# Editing an antibody Fv against a bacterial DUF1858 domain-containing protein

The target was a bacterial DUF1858 domain-containing protein: MIRKEMKIEDVLRKFPQTVAVFQRFGIDCADCQLSQYEDLEHGAKVHKIHLETLLKGLNDSLKT

The starting Fv, numbered sequentially along each chain, was: VH: EVKLEESGGGLVQPGGSMKLSCVASGFSFSLRVMNWVRQSPEKGLEWVAEINISAVPSGTHYAESVKGRFTISRDDSKSSVYLQMNNLRPEDTGIYYCTRGLGSRRAYWGQGTLVTVSA VL: DIVLTQSPASLAVSLGQRATISCRASESVSEGDVSFMNWFQQKPGQPPKLLIYSASNLGSGVPARFSGSGSGTDFSLNIHPMEEDDIAMYFCQQNGGFPRTFGGGTKLEIK

Backbone model:
């Protein structure tokens, strides 16, 4: 289960399928400092992304 | 500078095969989901296939019209994505675009390569 | 498949006025408060260029005179003020599900 306190870098490393989810939300993790230093809560805030919707999308990607 | 350069298009007869290539530069290719999208006057823009990063098993998706005939693949060492097209039909005619992040903030499309399937 | 229906198919707008293009999806392309509807501009001889992602966010380097709105199944692209550089085809595109689909396009011209 992906949680708001998890670092984005750790999420991408543990769950590579989440790359496509981040892209779908408009986040270009390869060009973004988001993944290196921030947890999901701060990253969602910085990029003006609704945290709960992002978390649902990320966790749904783990079910397949 | 971001670049996507498609190649391999041309004229092919129905039932034939063709392999398209797209060479990327200017970004971390291995970290990007890539797509093929085609365009024709009759059908407009039509998504063809998507490939996730290599770390994702079974990370490919296809339009129903091309399933079983087309195969998307990637080679991260060559920063390249490919589309193998078999049993080609006249309906497959169009300009084939390679895209980075179809709907992401920094989406980028190549210039396209023309595929013509005609007797 | 999620069918995207654009209207109008063709639109002529005077310089400086507002152009509005609609896109209706056959199924919702929203999850929660996020809508996976994108807008592209295409000029002759060029590939499509992203204008709007997630219904209302500007793509990189896109002028603020472009804006998007909508949720669920009904979406709009607005251009104000209309400039000569905006003469192009416009397409909506959804990432709400597989397969990814595009609208049929809207031709925008100067009146």
């Amino acid at each position: 289960m992906i949680r708001k306190e998890m670092k984005i870098e750790d999420v991408l490393r543990k769950f590579p399928q989440t790359v496509a989810v981040f892209q779908r939300f408009g986040i270009d993790c390869a060009d973004c400092q988001l993944s290196q230093y921030e947890d999901l809560e701060h990253g969602a805030k910085v990029h003006k992304i609704h945290l709960e919707t992002l978390l649902k999308g990320l966790n749904d990607s783990l079910k397949t | 500078e971001v670049k996507l350069e498609e190649s391999g298009g041309g004229l092919v007869q129905p039932g034939g095969s063709m392999k398209l290539s797209c060479v990327a530069s200017g970004f971390s290719f291995s970290l990007r989901v890539m797509n093929w999208v085609r365009q024709s006057p009759e059908k407009g823009l039509e998504w063809v296939a998507e490939i996730n990063i290599s770390a994702v098993p079974s990370g490919t998706h296809y339009a129903e019209s091309v399933k079983g005939r087309f195969t998307i693949s990637r080679d991260d060492s060559k920063s390249s994505v490919y589309l193998q097209m078999n049993n080609l039909r006249p309906e497959d005619t169009g300009i084939y675009y390679c895209t980075r992040g179809l709907g992401s903030r920094r989406a980028y499309w190549g210039q396209g390569t023309l595929v013509t399937v005609s007797a | 498949d999620i069918v995207l229906t654009q209207s109008p198919a063709s639109l002529a707008v005077s310089l400086g006025q507002r152009a509005t293009i609609s896109c209706r999806a056959s199924e919702s392309v929203s999850e929660g408060d996020v809508s996976f509807m994108n807008w592209f501009q295409q000029k002759p001889g060029q590939p499509p260029k992203l204008l709007i992602y997630s219904a209302s966010n500007l793509g990189s380097g896109v002028p603020a005179r472009f804006s998007g709105s909508g949720s669920g199944t009904d979406f709009s692209l607005n251009i104000h003020p209309m400039e000569e550089d905006d003469i192009a085809m416009y397409f909506c595109q959804q990432n709400g599900g597989f397969p990814r689909t595009f609208g049929g396009g809207t031709k925008l011209e100067i009146k």

Everything said here about structures and binding outcomes comes from computational prediction, not from measurement.

## VH Arg106Lys

The starting design served as the first template, the running best against which each variant was compared. Its VH Arg106, in CDR-H3, formed a salt bridge with target Asp31, packed against target Asp28 and hydrogen-bonded to it through the backbone. Lysine was predicted to be neutral, and the template was unchanged. It only grazed Asp28, suggesting that the arginine's contacts were dispensable here.

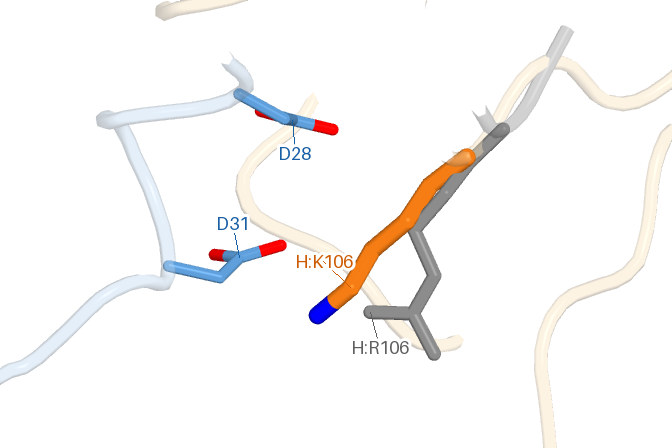
VH Arg106Lys beside target Asp28 and Asp31, with the old side chain in gray, the new one in orange and target residues in blue. Each close-up shows one of several predicted models, with close polar atoms joined by dashes; the text follows the consensus of the predictions, so the two can differ.

## VH Asn52Asp

VH Asn52, in CDR-H2, lay in marginal contact with target Val19 and Ala20. The variant scored level with the template and was not kept. Aspartate merely brushed Ala20, so this similarly sized residue probably had little to gain or lose.

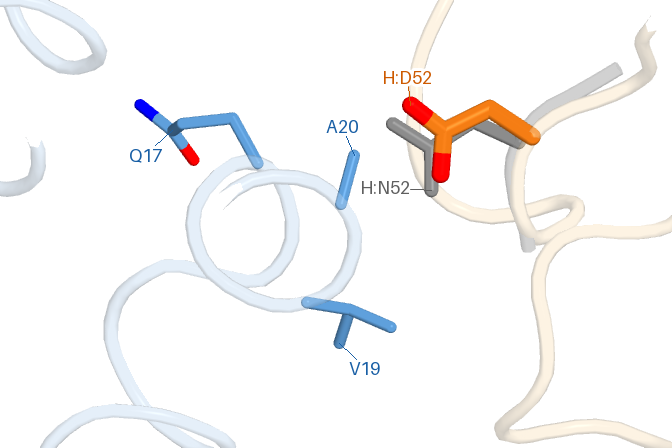
VH Asn52Asp near target Gln17, Val19 and Ala20.

## VH Arg32His

In CDR-H1, VH Arg32 packed against target Asp28 and Ala30 and formed salt bridges with Asp28 and Asp31. Predicted affinity was essentially unchanged, and the template stood. Histidine stayed against Ala30 and hydrogen-bonded to Asp31, implying that a full positive charge was not required.

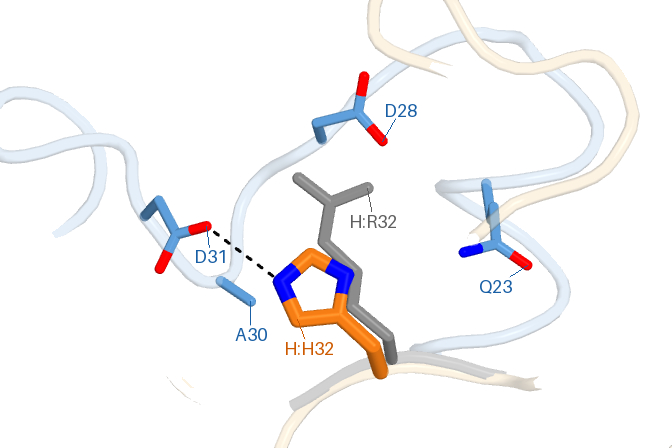
VH Arg32His with target Gln23, Asp28, Ala30 and Asp31.

## VH Gly101Leu + VH Ser104Thr + VL Phe36Trp + VL Asn95Leu

In CDR-H3, VH Gly101 grazed target Gln23, while VH Ser104 lay against target Gly26 and hydrogen-bonded to Asp28. VL Phe36 (CDR-L1) rested on target Arg24 and Phe25, and the backbone of VL Asn95 (CDR-L3) hydrogen-bonded to Arg24.

The combination was predicted to be neutral and was set aside. Neither new VH residue held a steady contact, whereas VL Trp36 preserved the ring's packing and VL Leu95 added packing on Arg24. Target Asp28 lost VH Arg106 but gained a salt bridge from VH Arg100. Gains and losses may have cancelled.

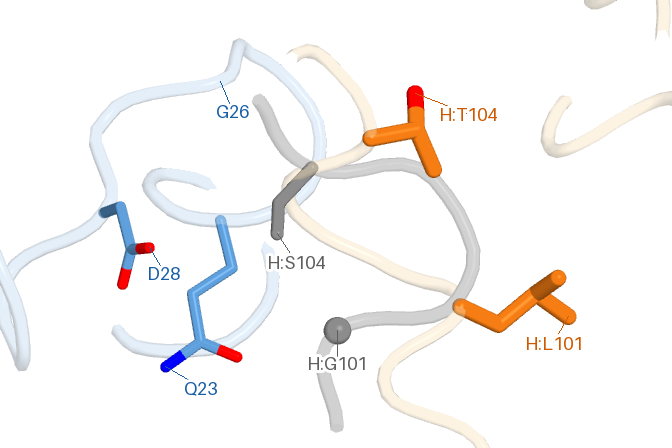
VH Ser104Thr and VH Gly101Leu with target Gln23, Gly26 and Asp28.

## VL Glu31Asp

VL Glu31, in CDR-L1, formed a salt bridge with target Arg24. The variant underperformed in silico and was dropped. It could not be docked with confidence, leaving its contacts unknown. Aspartate keeps the charge but is a methylene shorter, so reach may have mattered.

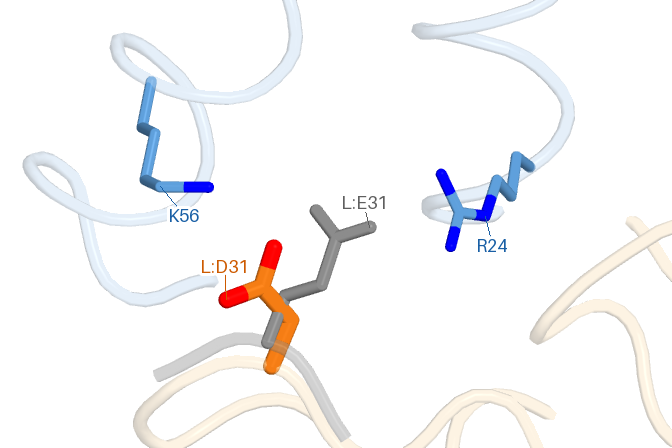
VL Glu31Asp with target Arg24 and Lys56.

## VL Asp33His

Further along CDR-L1, VL Asp33 packed against target His50 and hydrogen-bonded to His50 and Thr53. Histidine was predicted to be beneficial, and this variant became the template. It packed on His50 and bonded to Thr53 through its backbone, while VH Arg32 left target Ala30 and VH Val56 left target Pro16. A polar ring may suit the neighbouring imidazole, but the contacts did not clearly explain the gain.

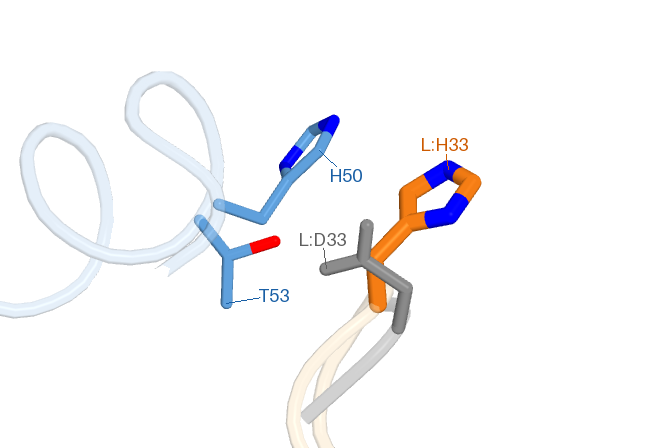
VL Asp33His beside target His50 and Thr53.

## VL His33Ile

Isoleucine next replaced VL His33, with its packing on target His50 and backbone bond to Thr53. Predicted affinity decreased, so histidine stayed. No reliable binding geometry emerged. A branched hydrocarbon plausibly suited this polar patch less well than either aspartate or histidine.

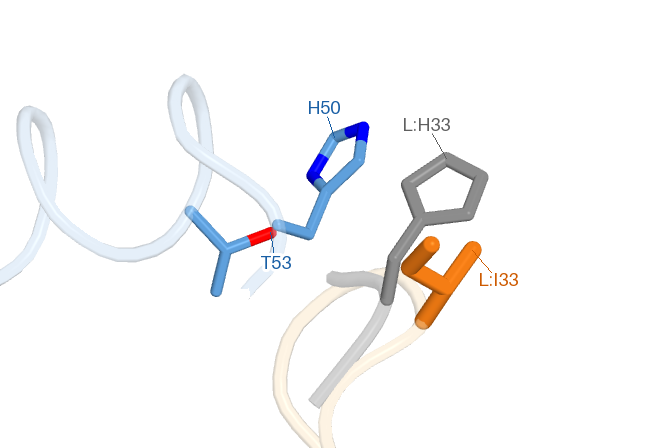
VL His33Ile beside target His50 and Thr53.

## VH Arg32Lys + VH Gly101Asp + VH Ser104Asn + VL Asn95Phe

VH Arg32 paired with target Asp28 and Asp31, VH Gly101 skimmed target Gln23, and VH Ser104 contacted target Gly26 and Asp28. VL Asn95 made its backbone bond to target Arg24. The variant scored far below the template and was discarded. Its placement on the target was uncertain. Added negative charge near an acidic loop may have contributed, although no single edit could be blamed.

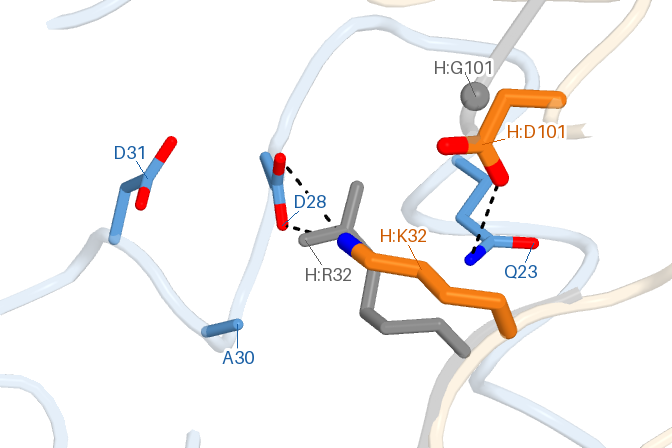
VH Arg32Lys and VH Gly101Asp with target Gln23, Asp28, Ala30 and Asp31.

## VH Ser104Val

Here VH Ser104, which lay against target Gly26 and hydrogen-bonded to Asp28, was changed alone. The variant outperformed the template in silico and replaced it. Valine packed against target Gln23 and Asp28. Compact nonpolar contact with their aliphatic portions was apparently worth more than the hydroxyl's bond.

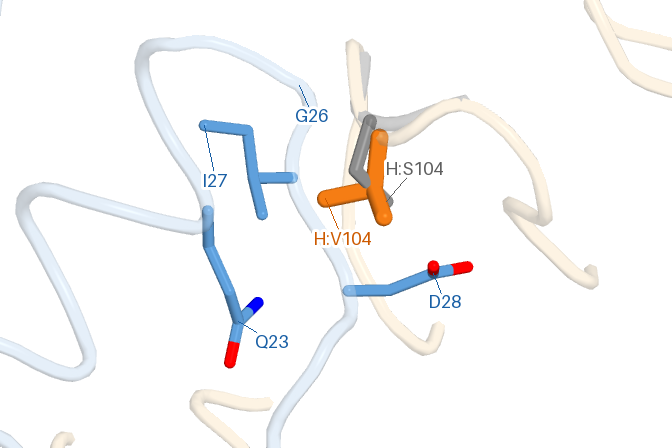
VH Ser104Val with target Gln23, Gly26, Ile27 and Asp28.

## VH Arg32Lys + VL Tyr53Trp

VH Arg32 now packed on target Asp28 and formed a salt bridge with Asp31, while the framework residue VL Tyr53 lay against target Gly26. The pair gave a poorer predicted binder and was not retained. Lysine formed a salt bridge with Asp28 instead, and tryptophan still covered Gly26. VH Val56 regained target Pro16, and VH Arg105 bonded to target His47. These contacts offered no obvious reason for the decline.

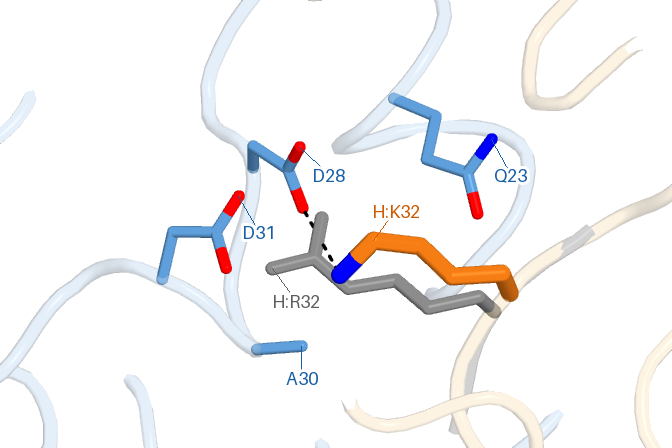
VH Arg32Lys with target Gln23, Asp28, Ala30 and Asp31.

## VL Phe36Glu

The ring of VL Phe36 rested on target Arg24 and Phe25. Glutamate was predicted to be strongly deleterious, and phenylalanine was kept. The variant had no dependable docked arrangement. Although an acid might seem a natural partner for Arg24, it probably could not replace an aromatic face, and burying its charge beside Phe25 would be costly.

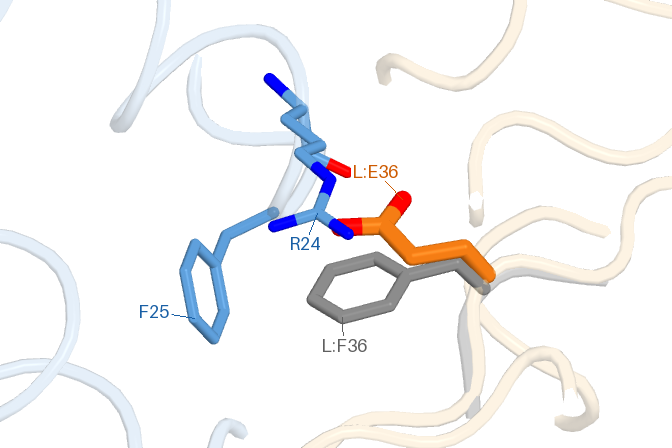
VL Phe36Glu, laid onto the template's pose, with target Arg24 and Phe25.

## VH Arg32Trp + VL Asn57Asp

VH Arg32 engaged target Asp28 and Asp31, and VL Asn57, in CDR-L2, lightly touched target His47, Lys48 and Ile49. Predicted affinity decreased sharply, and both edits were dropped. The complex could not be modelled confidently. The rigid indole may have crowded the interface, but its effect could not be separated from that of the new charge.

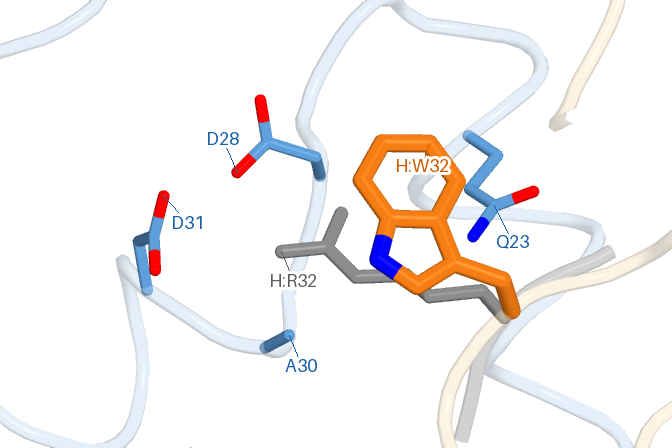
VH Arg32Trp with target Gln23, Asp28, Ala30 and Asp31.

## VH Arg32Lys

This edit alone altered VH Arg32, which packed on target Asp28 and paired with Asp31. It was predicted to be neutral, leaving the template in place. Lysine kept the packing and moved the salt bridge to Asp28. The earlier decline with VL Tyr53Trp therefore probably arose from the tryptophan, or from the two edits together.

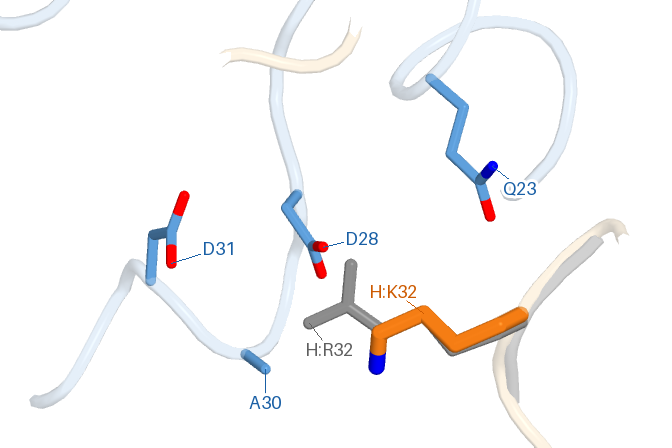
VH Arg32Lys with target Gln23, Asp28, Ala30 and Asp31.

## VH Ser28Arg + VH Arg32Gly

In CDR-H1, VH Ser28 only skimmed target Asp31, while VH Arg32 contacted target Asp28 and Asp31. The variant scored above the template, and both edits were carried forward.

VH Arg28 formed a salt bridge with target Glu9, packed on target Ala30 and made a backbone-to-backbone hydrogen bond with it. VH Gly32 barely reached target Gln23 and Ala30. VH Phe27 and Leu31 gained packing on target Ala30 and Cys29, respectively, and VH Arg106 paired with target Asp31. Moving the arginine may have let the loop settle closer, though neither edit was tested alone.

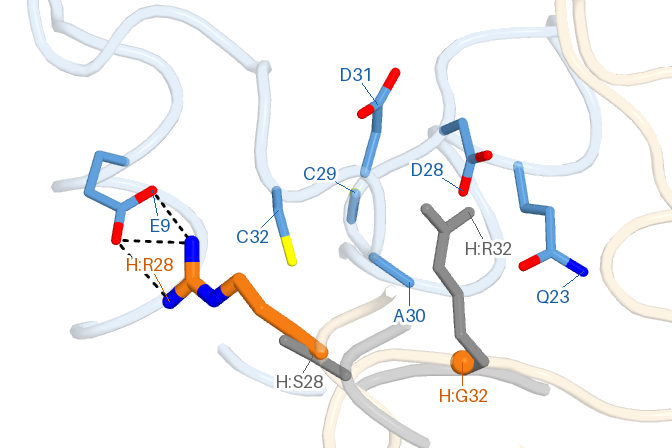
VH Arg32Gly and VH Ser28Arg with target Glu9, Gln23, Asp28, Cys29, Ala30, Asp31 and Cys32.

## VL His33Asp + VL Phe36Met

VL His33 contacted target His50 and Thr53, and VL Phe36 covered target Arg24 and Phe25. This was a much poorer predicted binder, so the template stood. Aspartate still engaged His50 and Thr53, but methionine reached only Arg24. VH Val33 also lost its packing on target Ala20 and its backbone bond to Gln23. Loss of the aromatic ring was a plausible cause, consistent with VL Phe36Glu, although reversing the favorable histidine edit may have contributed.

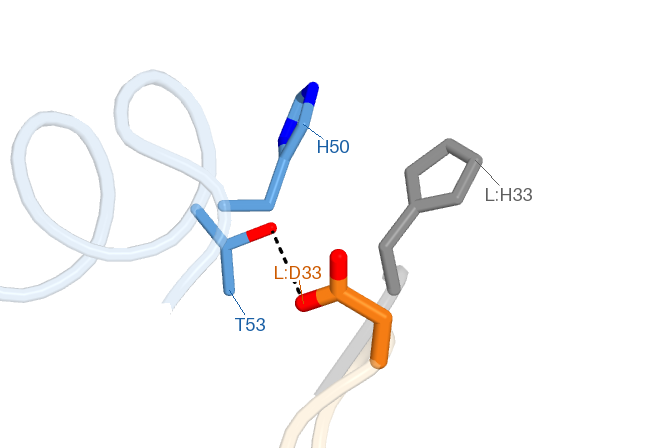
VL His33Asp beside target His50 and Thr53.

## VH Gly32Met + VH Asn52His + VL His33Asp + VL Ser54Lys

VH Gly32 had only glancing contact with target Gln23 and Ala30, as did VH Asn52 with target Ala20 and VL Ser54 (CDR-L2) with target Phe25. VL His33 engaged target His50 and Thr53. Predicted affinity increased, and the variant became the template.

VH Met32 packed on Gln23 and Ala30. VH His52 packed on target Gln17 and Ala20 and hydrogen-bonded to the Gln17 backbone. VL Asp33 packed on target Ile49 and His50, bonding to Thr53 and the His50 backbone. VL Lys54 lay along Phe25 and Gly26 and bonded to the backbones of target Phe25 and His47, whose carbonyls would suit its amine. Longer side chains probably helped by filling loosely contacted sites, but the credit belonged to the set.

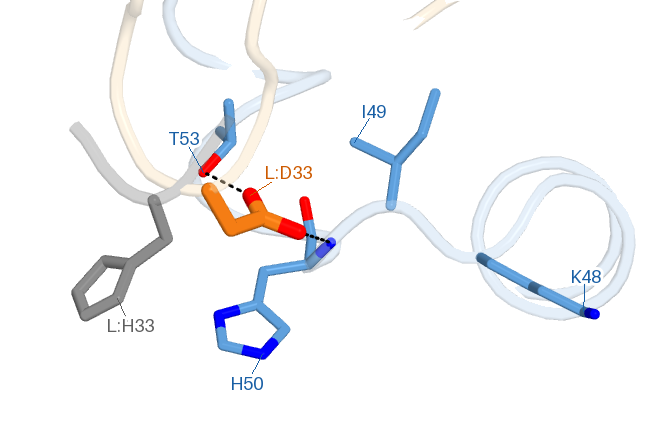
VL His33Asp with target Lys48, Ile49, His50 and Thr53.

## VH Val56Pro + VL Asp33Gly + VL Val34Tyr + VL Lys54Ser

VH Val56 (CDR-H2) packed on target Pro16 and Gln17, and VL Val34 (CDR-L1) on target Phe25 and Ile49. VL Asp33 bonded to target His50 and Thr53, and VL Lys54 to the target backbone at Phe25 and His47.

The variant underperformed by a wide margin in silico and was rejected. Proline and glycine made no stable contacts, and serine only grazed Phe25 and Gly26. Tyrosine kept valine's packing and bonded to the Phe25 backbone, but this and new bonds elsewhere apparently could not offset the losses.

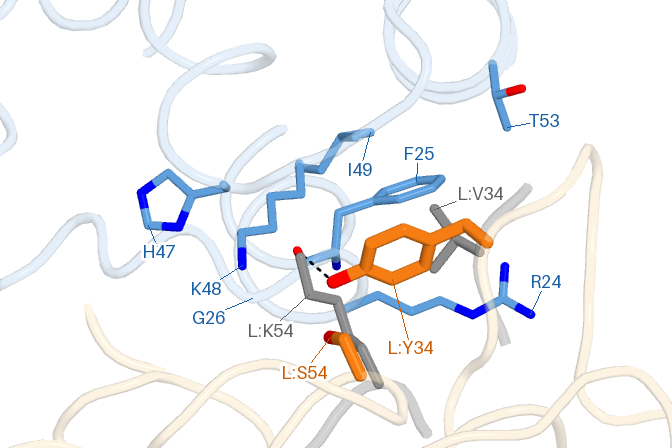
VL Val34Tyr and VL Lys54Ser with target Arg24, Phe25, Gly26, His47, Lys48, Ile49 and Thr53.

## VH His52Asp + VH Ala55Pro

In CDR-H2, VH His52 engaged target Gln17 and Ala20, and VH Ala55 packed on target Pro16. The variant scored about the same as the template, which was retained. Proline preserved the Pro16 contact, while aspartate only brushed Ala20. The histidine's contacts thus seemed to matter little, unless proline compensated for their loss.

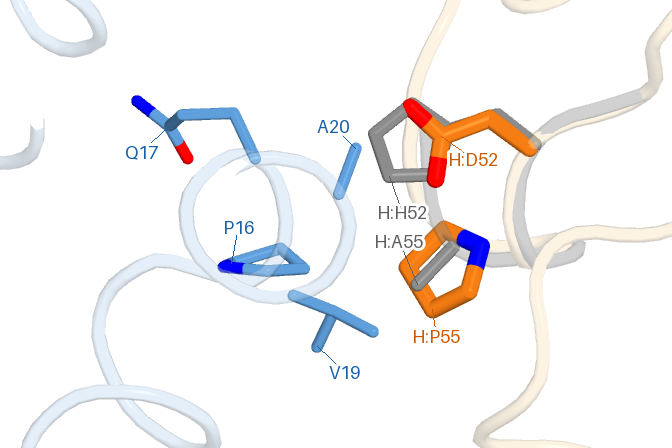
VH His52Asp and VH Ala55Pro with target Pro16, Gln17, Val19 and Ala20.

## The best design and what the target favors

The best design overall carried VH Ser28Arg + VH Arg32Met + VH Asn52His + VH Ser104Val + VL Ser54Lys, with VL position 33 back at aspartate. It was a far better predicted binder than the starting Fv, although its modelled interface was only moderately confident.

Its sequence was: VH: EVKLEESGGGLVQPGGSMKLSCVASGFRFSLMVMNWVRQSPEKGLEWVAEIHISAVPSGTHYAESVKGRFTISRDDSKSSVYLQMNNLRPEDTGIYYCTRGLGVRRAYWGQGTLVTVSA VL: DIVLTQSPASLAVSLGQRATISCRASESVSEGDVSFMNWFQQKPGQPPKLLIYKASNLGSGVPARFSGSGSGTDFSLNIHPMEEDDIAMYFCQQNGGFPRTFGGGTKLEIK

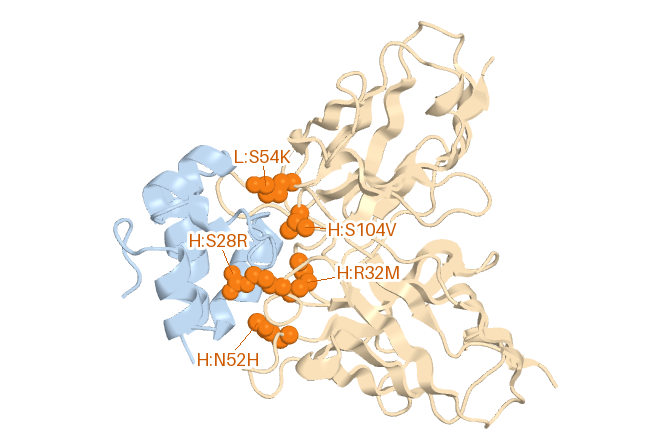
The whole final complex, with the target in pale blue, the binder in pale orange and side chains differing from the start as orange spheres.

The predictions favored an interface centred on the target segment from Gln23 to Asp31. Target Arg24 and Phe25 were best served by an aromatic ring at VL 36 and the reach of glutamate at VL 31. Target Gln23, Gly26 and Asp28 suited a compact nonpolar valine at VH 104. CDR-H1 packed around target Ala30, with VH Arg28 and Met32 arriving in favorable combinations, while VH Arg100 and Arg106 paired with target Asp28 and Asp31. A positive charge at VH 32 was unnecessary.

On the flanks, the predictions favored histidine or aspartate at VL 33 against target His50 and Thr53 and, less certainly, lysine at VL 54 against the target backbone. Small nonpolar CDR-H2 residues covered target Pro16, and VH 52 appeared tolerant.

The clearest things to avoid were glutamate at VL 36, aspartate at VL 31 and isoleucine at VL 33. On weaker evidence from combined edits, the predictions also disfavored methionine at VL 36, tryptophan at VL 53 or VH 32, and trimming back VL Asp33 and Lys54.